User: The target is a Rhodobacterales histidine kinase, or a domain of one: MKIRDVLKAKAQRALVTLPQGETLRAAAERLSQERIGTVVISNDGTQADGILSERDIVRRLASEGAGALERKVEEVMTRNVITCDPDETLDAALATMTDGRFRHMPVVEGGGMIGILSLGDAVKARLDEVAYERDAMEEMIKGH
The starting nanobody is: EVQLVESGGGLVQAGGSLRLSCVASGITIGNGINAWYRQPPGNERDWVATIWNDLPAYADSVKGRFTVSRDNAKNTLYLQMNSLEPEDTATYYCWDVLRNIWGQGTLVTVSS

Predicted complex (target, then binder):
């Protein structure tokens, strides 16, 4: 199974991004509105400049209180963004996220982002794959 | 009118438990970002716990003893405080983060 296949299986929605100059307030509002835990930071909509998560925002609120909401996203975001290609295998992506202990990878094709793969997306796709294989084997075993 | 109202504070002996409530009116706290802070006497307001999309986070000093939760049907945020120590003595505040609304606080006193 390819990452491209996992992206196709997800509900079709435009990729959610925020520019580096946005405030944490705007980011928290967007994350809540979209009901997502992570947003990709991009000034041009094509390059993954960083990743910002709910946990990043909570951490700043804990240390700085309400003043944290006025900080710029670029001050808080994770800059070491690991991306993947849609033609990579699901297993390769799972290994990469597991080994690197991160939960999201922007998917890049032809120099531009086309989506984001979460660890949850990858695990779900793997579980569905295993269930399908089991059901097919059960049908063969039962005979006919 | 938009309000957050804390209750459930009081005097308790060390090792005891209390459950704080924060009832919201005029807003729905459902899927928002809600937090508990506390202000010990003569000190600054410290973070205690946050809940966002049903995912809690805790300060190290309360981890394993305190539990934050939210009942959307009652529009209420809770803080269950167990194994209380005198260092937990403070005024406890709830906060609706995105709306920047604080309650007026409820005093918790933990005696030795």
């Amino acid at each position: 199974m390819k990452i491209r296949d996992v992206l196709k299986a997800k509900a079709q929605r435009a990729l959610v991004t925020l520019p580096q100059g946005e405030t944490l307030r705007a980011a928290a509002e967007r994350l809540s509105q979209e009901r997502i835990g992570t947003v990709v930071i991009s000034n041009d909509g094509t390059q993954a400049d960083g990743i910002l998560s709910e946990r990043d925002i909570v951490r700043r609120l804990a240390s700085e209180g309400a003043g944290a909401l006025e900080r710029k996203v670029e001050e808080v975001m994770t800059r070491n963004v690991i991306t993947c290609d849609p033609d990579e295998t699901l297993d390769a992506a799972l290994a990469t996220m597991t080994d690197g202990r991160f939960r999201h990878m922007p998917v890049v094709e032809g120099g531009g982002m086309i989506g984001i793969l979460s660890l949850g997306d990858a695990v779900k796709a793997r579980l569905d794959e295993v269930a399908y294989e089991r059901d097919a084997m059960e049908e063969m075993i039962k005979g006919h | 009118e938009v309000q957050l109202v804390e209750s459930g504070g009081g005097l308790v002996q060390a090792g005891g438990s209390l459950r704080l409530s924060c009832v919201a009116s005029g807003i729905t706290i459902g899927n928002g970002i809600n937090a508990w802070y506390r202000q010990p006497p003569g000190n600054e307001r410290d973070w205690v716990a946050t809940i966002w999309n049903d995912l809690p986070a805790y300060a190290d000093s309360v981890k394993g003893r305190f539990t934050v939760s939210r009942d959307n049907a009652k529009n209420t945020l809770y803080l269950q405080m167990n194994s209380l120590e005198p260092e937990d003595t403070a005024t406890y505040y709830c906060w609706d983060v995105l709306r920047n609304i604080w309650g007026q606080g409820t005093l918790v006193t933990v005696s030795s």
Where is the site?

Model: On the target's helices spanning Arg25 to Ser32 and Glu54 to Leu69, and its loop from Arg35 to Gly37. Numbering is sequential along each chain, not an antibody scheme. All structures and outcomes here are computed, so real binding may differ.

User: The first trial is N53S. The binder's Asn53, in CDR2, hydrogen-bonds to target Glu54. Tighter, looser or the same?

Model: Predicted looser, with no reliable pose. Serine is probably too short to keep that bond and offers little packing instead.

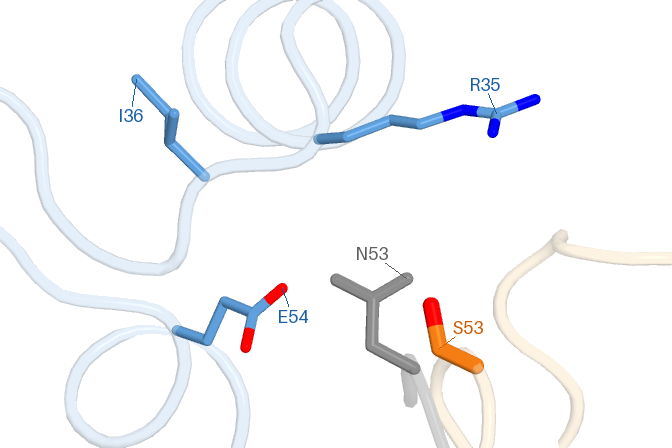
N53S near target Arg35, Ile36 and Glu54, with the old side chain gray, the new one orange and target residues blue. Here and below, any dashes link polar atoms that lie close in one sampled model; some don't hold up in repeat predictions, and the text doesn't count them.

User: Next is N31Q+A57P+V97A+L98I. Binder Asn31 (CDR1) rests on target Arg35, and Ala57 (CDR2) grazes Val58. In CDR3, Val97 meets target Leu61 and Leu69, while Leu98 touches Glu29 and bonds through its backbone to Arg25. Does this weaken or strengthen the association?

Model: It weakens it in the model, leaving the placement uncertain. Alanine may shed hydrophobic contact, but no edit is isolated.

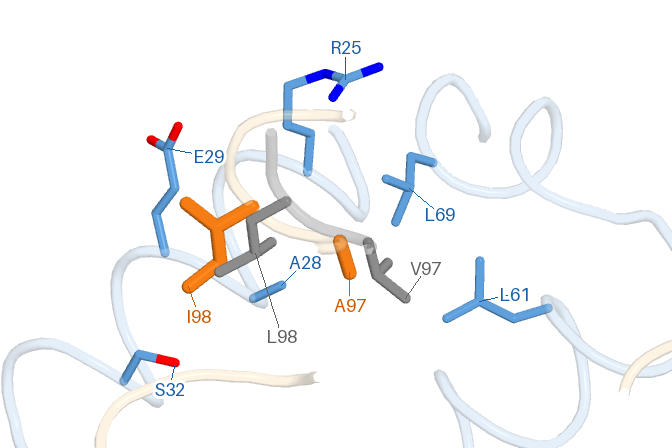
L98I and V97A near target Arg25, Glu29, Leu61 and Leu69.

User: Would N31Q+N100L gain or lose affinity? Binder Asn31 touches target Arg35, and Asn100, in CDR3, brushes Ala66.

Model: It is expected to lose affinity. With no dependable pose, the contacts cannot say why.

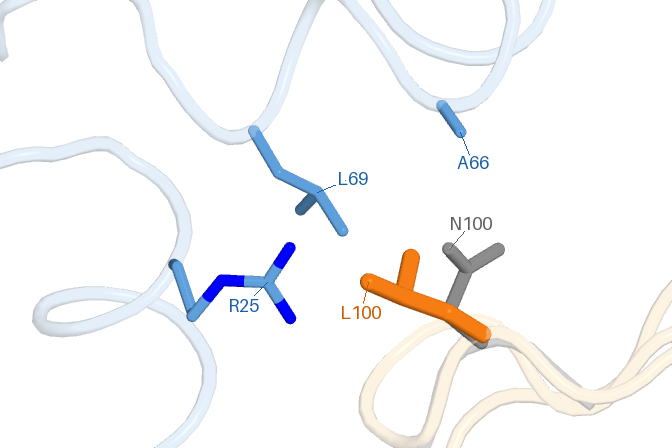
N100L, laid onto the earlier pose, near target Arg25, Ala66 and Leu69.

User: N31H+T50G+V97M+N100S replaces the binder's contacts with target Arg35, Val58, the Leu61 and Leu69 pair, and Ala66, respectively. Which way does binding move?

Model: Downward, by prediction, and the pose is unresolved. Glycine at 50 may give up packing on target Val58, though any edit could be responsible.

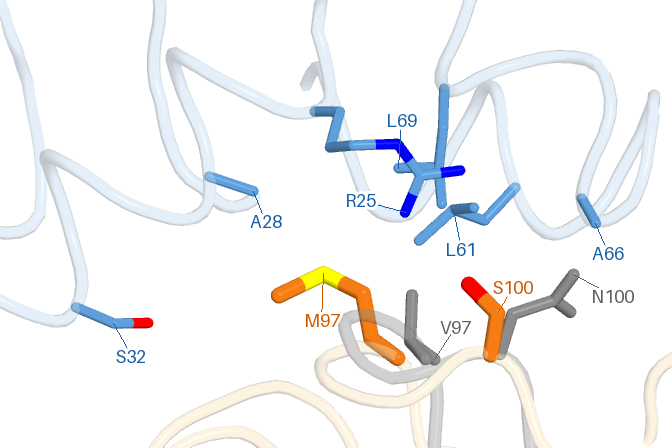
V97M and N100S, laid onto the earlier pose, near target Leu61, Ala66 and Leu69.

User: What happens with N31V+T50I+N53H+V97Y? The old residues touch target Arg35, Val58, Glu54 and those two leucines, respectively.

Model: Computed binding gets weaker, with no clear placement. Tyrosine might crowd the leucines, but that is one possibility among several.

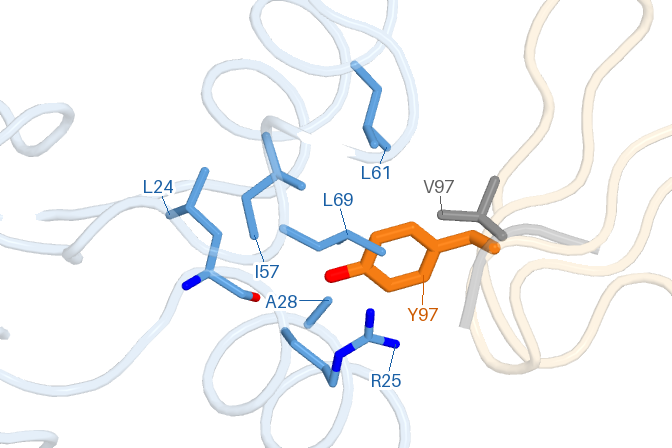
V97Y, laid onto the earlier pose, near target Ile57, Leu61 and Leu69.

User: Binder Ile33 (CDR1) skims target Ala28. Trp52 (CDR2) lies against target Ala28, Leu31, Glu54, Ile57 and Val58 and hydrogen-bonds to Ser32. Is I33W+W52K worse than the current lead?

Model: Yes, it is predicted worse, and no trustworthy pose emerges. Lysine plausibly suits that largely hydrophobic pocket poorly, though the added bulk at 33 could also matter.

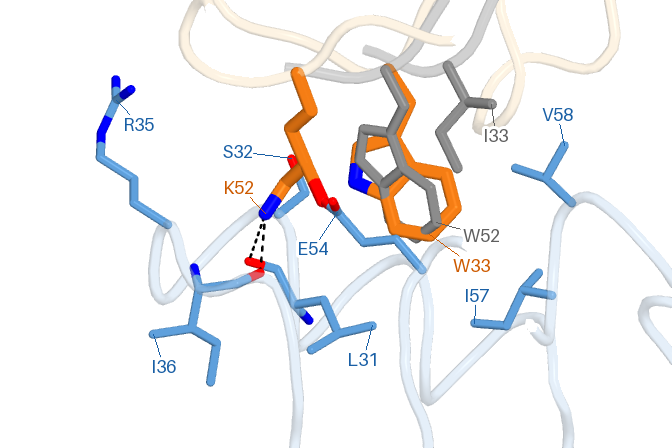
W52K and I33W near target Leu31, Ser32, Glu54, Ile57 and Val58.

User: Your verdict on N31V+A57S+V97G+N100P? The old residues meet target Arg35, Val58, both leucines and Ala66, respectively.

Model: Looser in the model, with the pose in doubt. Glycine and proline could disturb CDR3. The starting design remains the current lead.

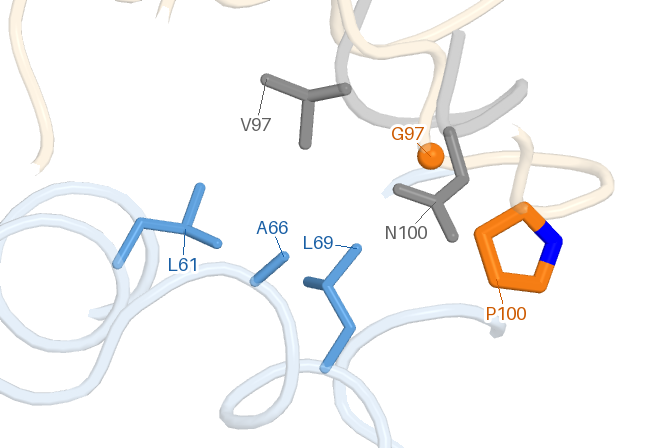
V97G and N100P near target Leu61, Ala66 and Leu69.

User: Does N31T+W52F+N53F+V97I weaken or strengthen the association? Binder Asn31 touches target Arg35, Trp52 fills the pocket by Leu31, Asn53 bonds to Glu54, and Val97 meets the leucines.

Model: It greatly strengthens the predicted association and becomes the current lead. The pose shifts. Binder Phe52 keeps the pocket contacts without the Ser32 bond, and Thr31 now hydrogen-bonds to that target serine. Binder Phe53 covers target Leu31, Arg35, Ile36 and Glu54, while Ile97 only brushes Arg25 and Leu69.

Elsewhere, binder Ile33 reaches target Leu61 and Leu55 reaches Arg55, while Tyr37 loses its bond to Leu61's backbone and Thr50 its packing on Val58. Broader hydrophobic burial may explain the gain, but no single edit can be credited.

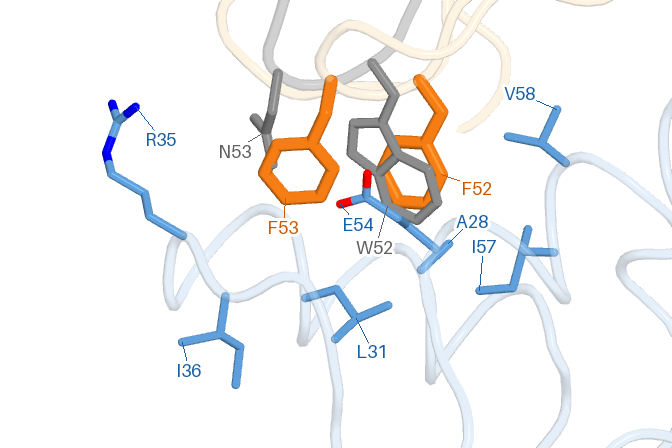
W52F and N53F among target Ala28, Leu31, Arg35, Ile36, Glu54, Ile57 and Val58.

User: Binder Pro56, in CDR2, hardly reaches target Val58. Is P56I likely to gain or lose affinity?

Model: It is predicted to lose a great deal, with no credible pose. So faint a contact cannot explain that; perhaps this version of the loop needs proline's rigidity.

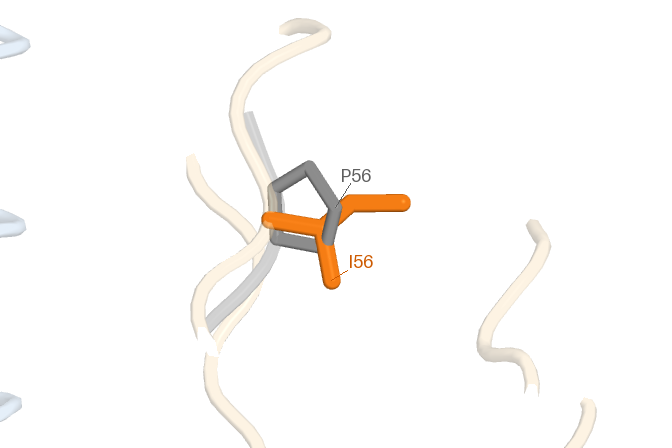
P56I, with no target residue close enough to draw.

User: Which direction for F53M+L55A? Binder Phe53 covers target Leu31, Arg35, Ile36 and Glu54, and Leu55 leans on Arg55 and Val58.

Model: Upward: modelled binding improves, making this the current lead. Binder Met53 keeps those contacts and adds target Gly37. Ala55 keeps its own and adds target Glu54, although Thr31 loses its Ser32 bonds. A flexible chain and a smaller neighbor may together let CDR2 settle closer.

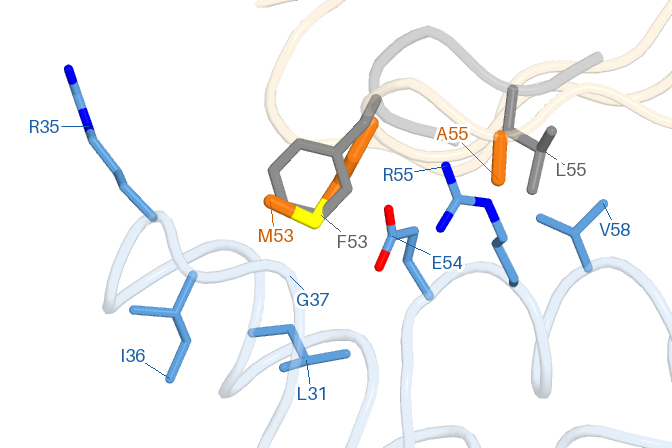
F53M and L55A near target Leu31, Arg35, Ile36, Gly37, Glu54, Arg55 and Val58.

User: What if we go with F52W+A55F? Binder Phe52 occupies the pocket, and Ala55 sits against target Glu54, Arg55 and Val58.

Model: Expected binding gets much weaker, and the placement is uncertain. Tryptophan fitted the starting pose, so the shifted one may lack room for it, or phenylalanine may crowd the target helix.

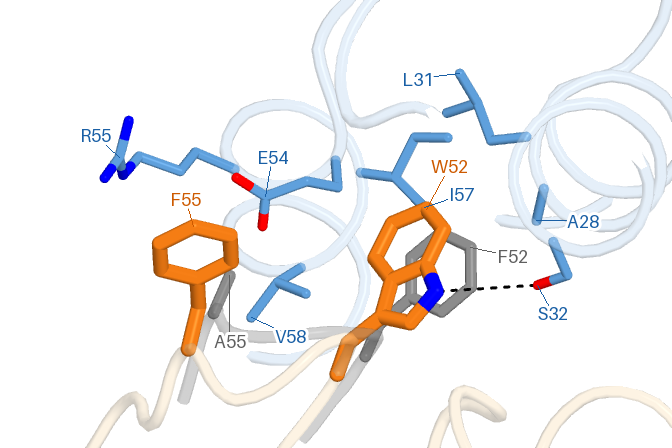
F52W and A55F near target Leu31, Glu54, Arg55, Ile57 and Val58.

User: Is M53Y+L98D worse than the current lead? Binder Met53 lies along target Leu31, Glu54 and the loop, and Leu98 now rests on Ala28.

Model: Yes, far worse by prediction, with no settled pose. Aspartate puts charge on a nonpolar contact near target Glu29. Since phenylalanine was accepted at 53, any trouble from tyrosine may involve its hydroxyl.

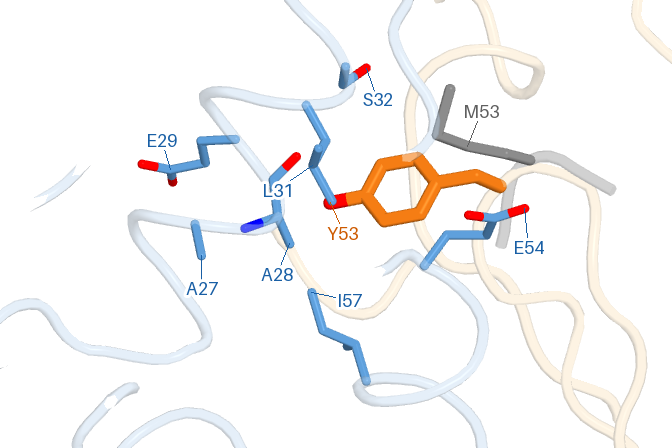
M53Y, laid onto the earlier pose, near target Leu31, Ser32, Glu54 and Ile57.

User: And F52Y alone? Binder Phe52 contacts target Ala28, Leu31, Glu54, Ile57 and Val58. Tighter, looser or the same?

Model: Much looser in the model, without a reliable pose. Only a hydroxyl is added, so the pocket probably lacks room or a bonding partner for it.

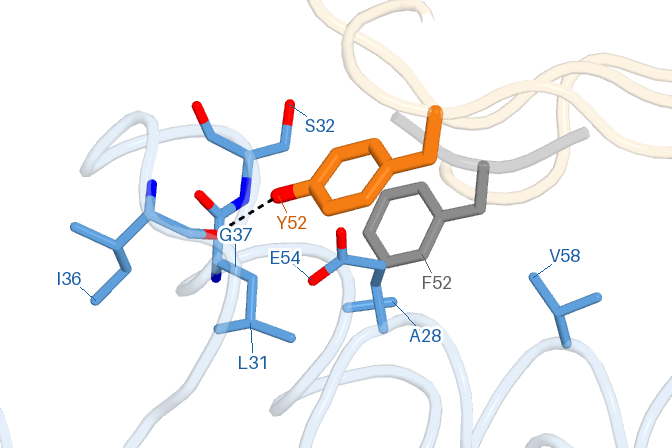
F52Y near target Ala28, Leu31, Glu54 and Val58.

User: Does A55M+P56T+A57S+L98P weaken or strengthen things? Binder Ala55 meets target Glu54, Arg55 and Val58, Pro56 grazes Val58, Ala57 grazes Val58 and Ala62, and Leu98 touches Ala28.

Model: It sharply weakens predicted binding and leaves the pose unresolved. Methionine may be too large here, or proline may distort CDR3; the effects cannot be separated.

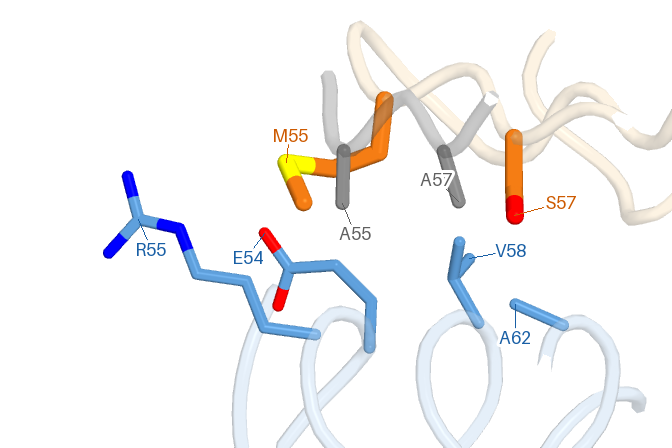
A55M and A57S near target Glu54, Arg55, Val58 and Ala62.

User: Now P56I on the current lead, where binder Pro56 still just brushes target Val58. Gain or loss?

Model: A predicted gain, and it is carried forward. Ile56 itself only grazes target Val58. Binder Asp54 gains a backbone hydrogen bond to target Glu54, despite their like charges, and Ile97 reaches Ala66. Binder Phe52 loses target Val58, and Met53 loses Gly37. The same edit fared badly before F53M+L55A, so its effect probably comes through loop shape and depends on its neighbors.

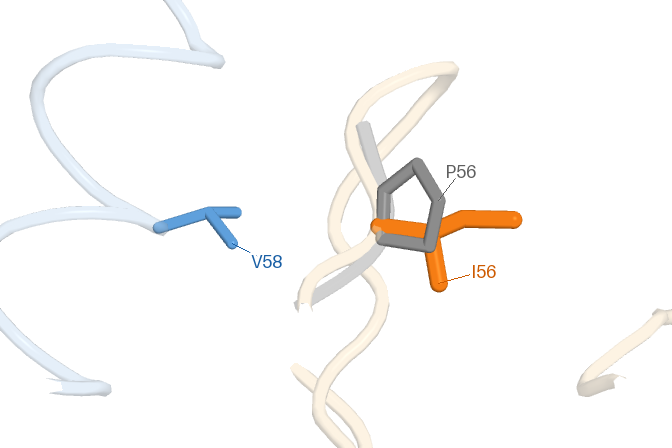
P56I beside target Val58.

User: Which way does binding go with T50L? Binder Thr50, in CDR2, lightly touches target Val58 and Leu61.

Model: There is no clear change in the prediction, so the current lead stays. Leucine packs against target Leu61 and Ala62, but the extra contact apparently adds little.

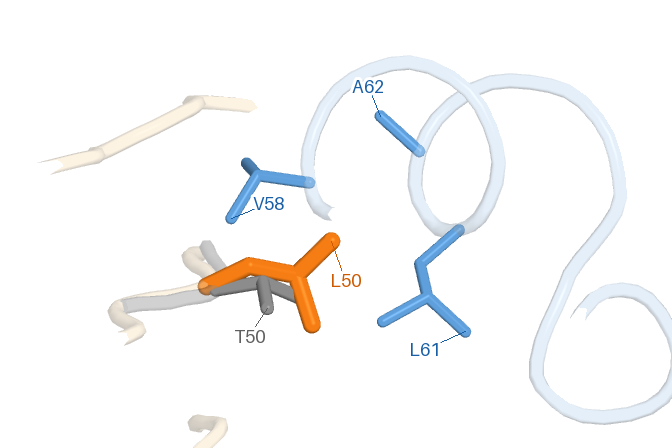
T50L near target Val58, Leu61 and Ala62.

User: Which design is best overall?

Model: The one carrying N31T+W52F+N53M+L55A+P56I+V97I, with a confidently modelled interface and far better predicted binding than the start: EVQLVESGGGLVQAGGSLRLSCVASGITIGTGINAWYRQPPGNERDWVATIFMDAIAYADSVKGRFTVSRDNAKNTLYLQMNSLEPEDTATYYCWDILRNIWGQGTLVTVSS

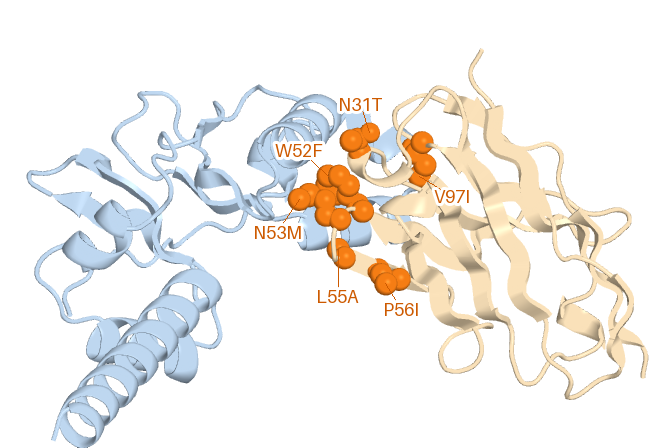
The final complex, with the target pale blue, the binder pale orange and the changed side chains as orange spheres.

User: What does this target want from a binder?

Model: The predictions favor a mostly hydrophobic face centered on CDR2. That means phenylalanine at binder 52 against target Ala28, Leu31 and Ile57, and methionine at 53 reaching Arg35 and Ile36. Small alanine at 55 accompanies backbone hydrogen bonds to target Glu54, and isoleucine at 56 helps only with suitable neighbors.

Around that core, binder Ile33 covers target Leu61, Trp47 meets Ala62, Trp95 and Ile97 meet Ala66, and Leu98 touches Ala28 and Leu69. The backbones of binder Thr31 and Leu98 bond to target Ser32 and Arg25, respectively.

The predictions disfavor tyrosine at 52 and, in the starting design, serine at 53. With less certainty, since those edits came in combination, they also argue against charge at 52 or 98 and added bulk at 55.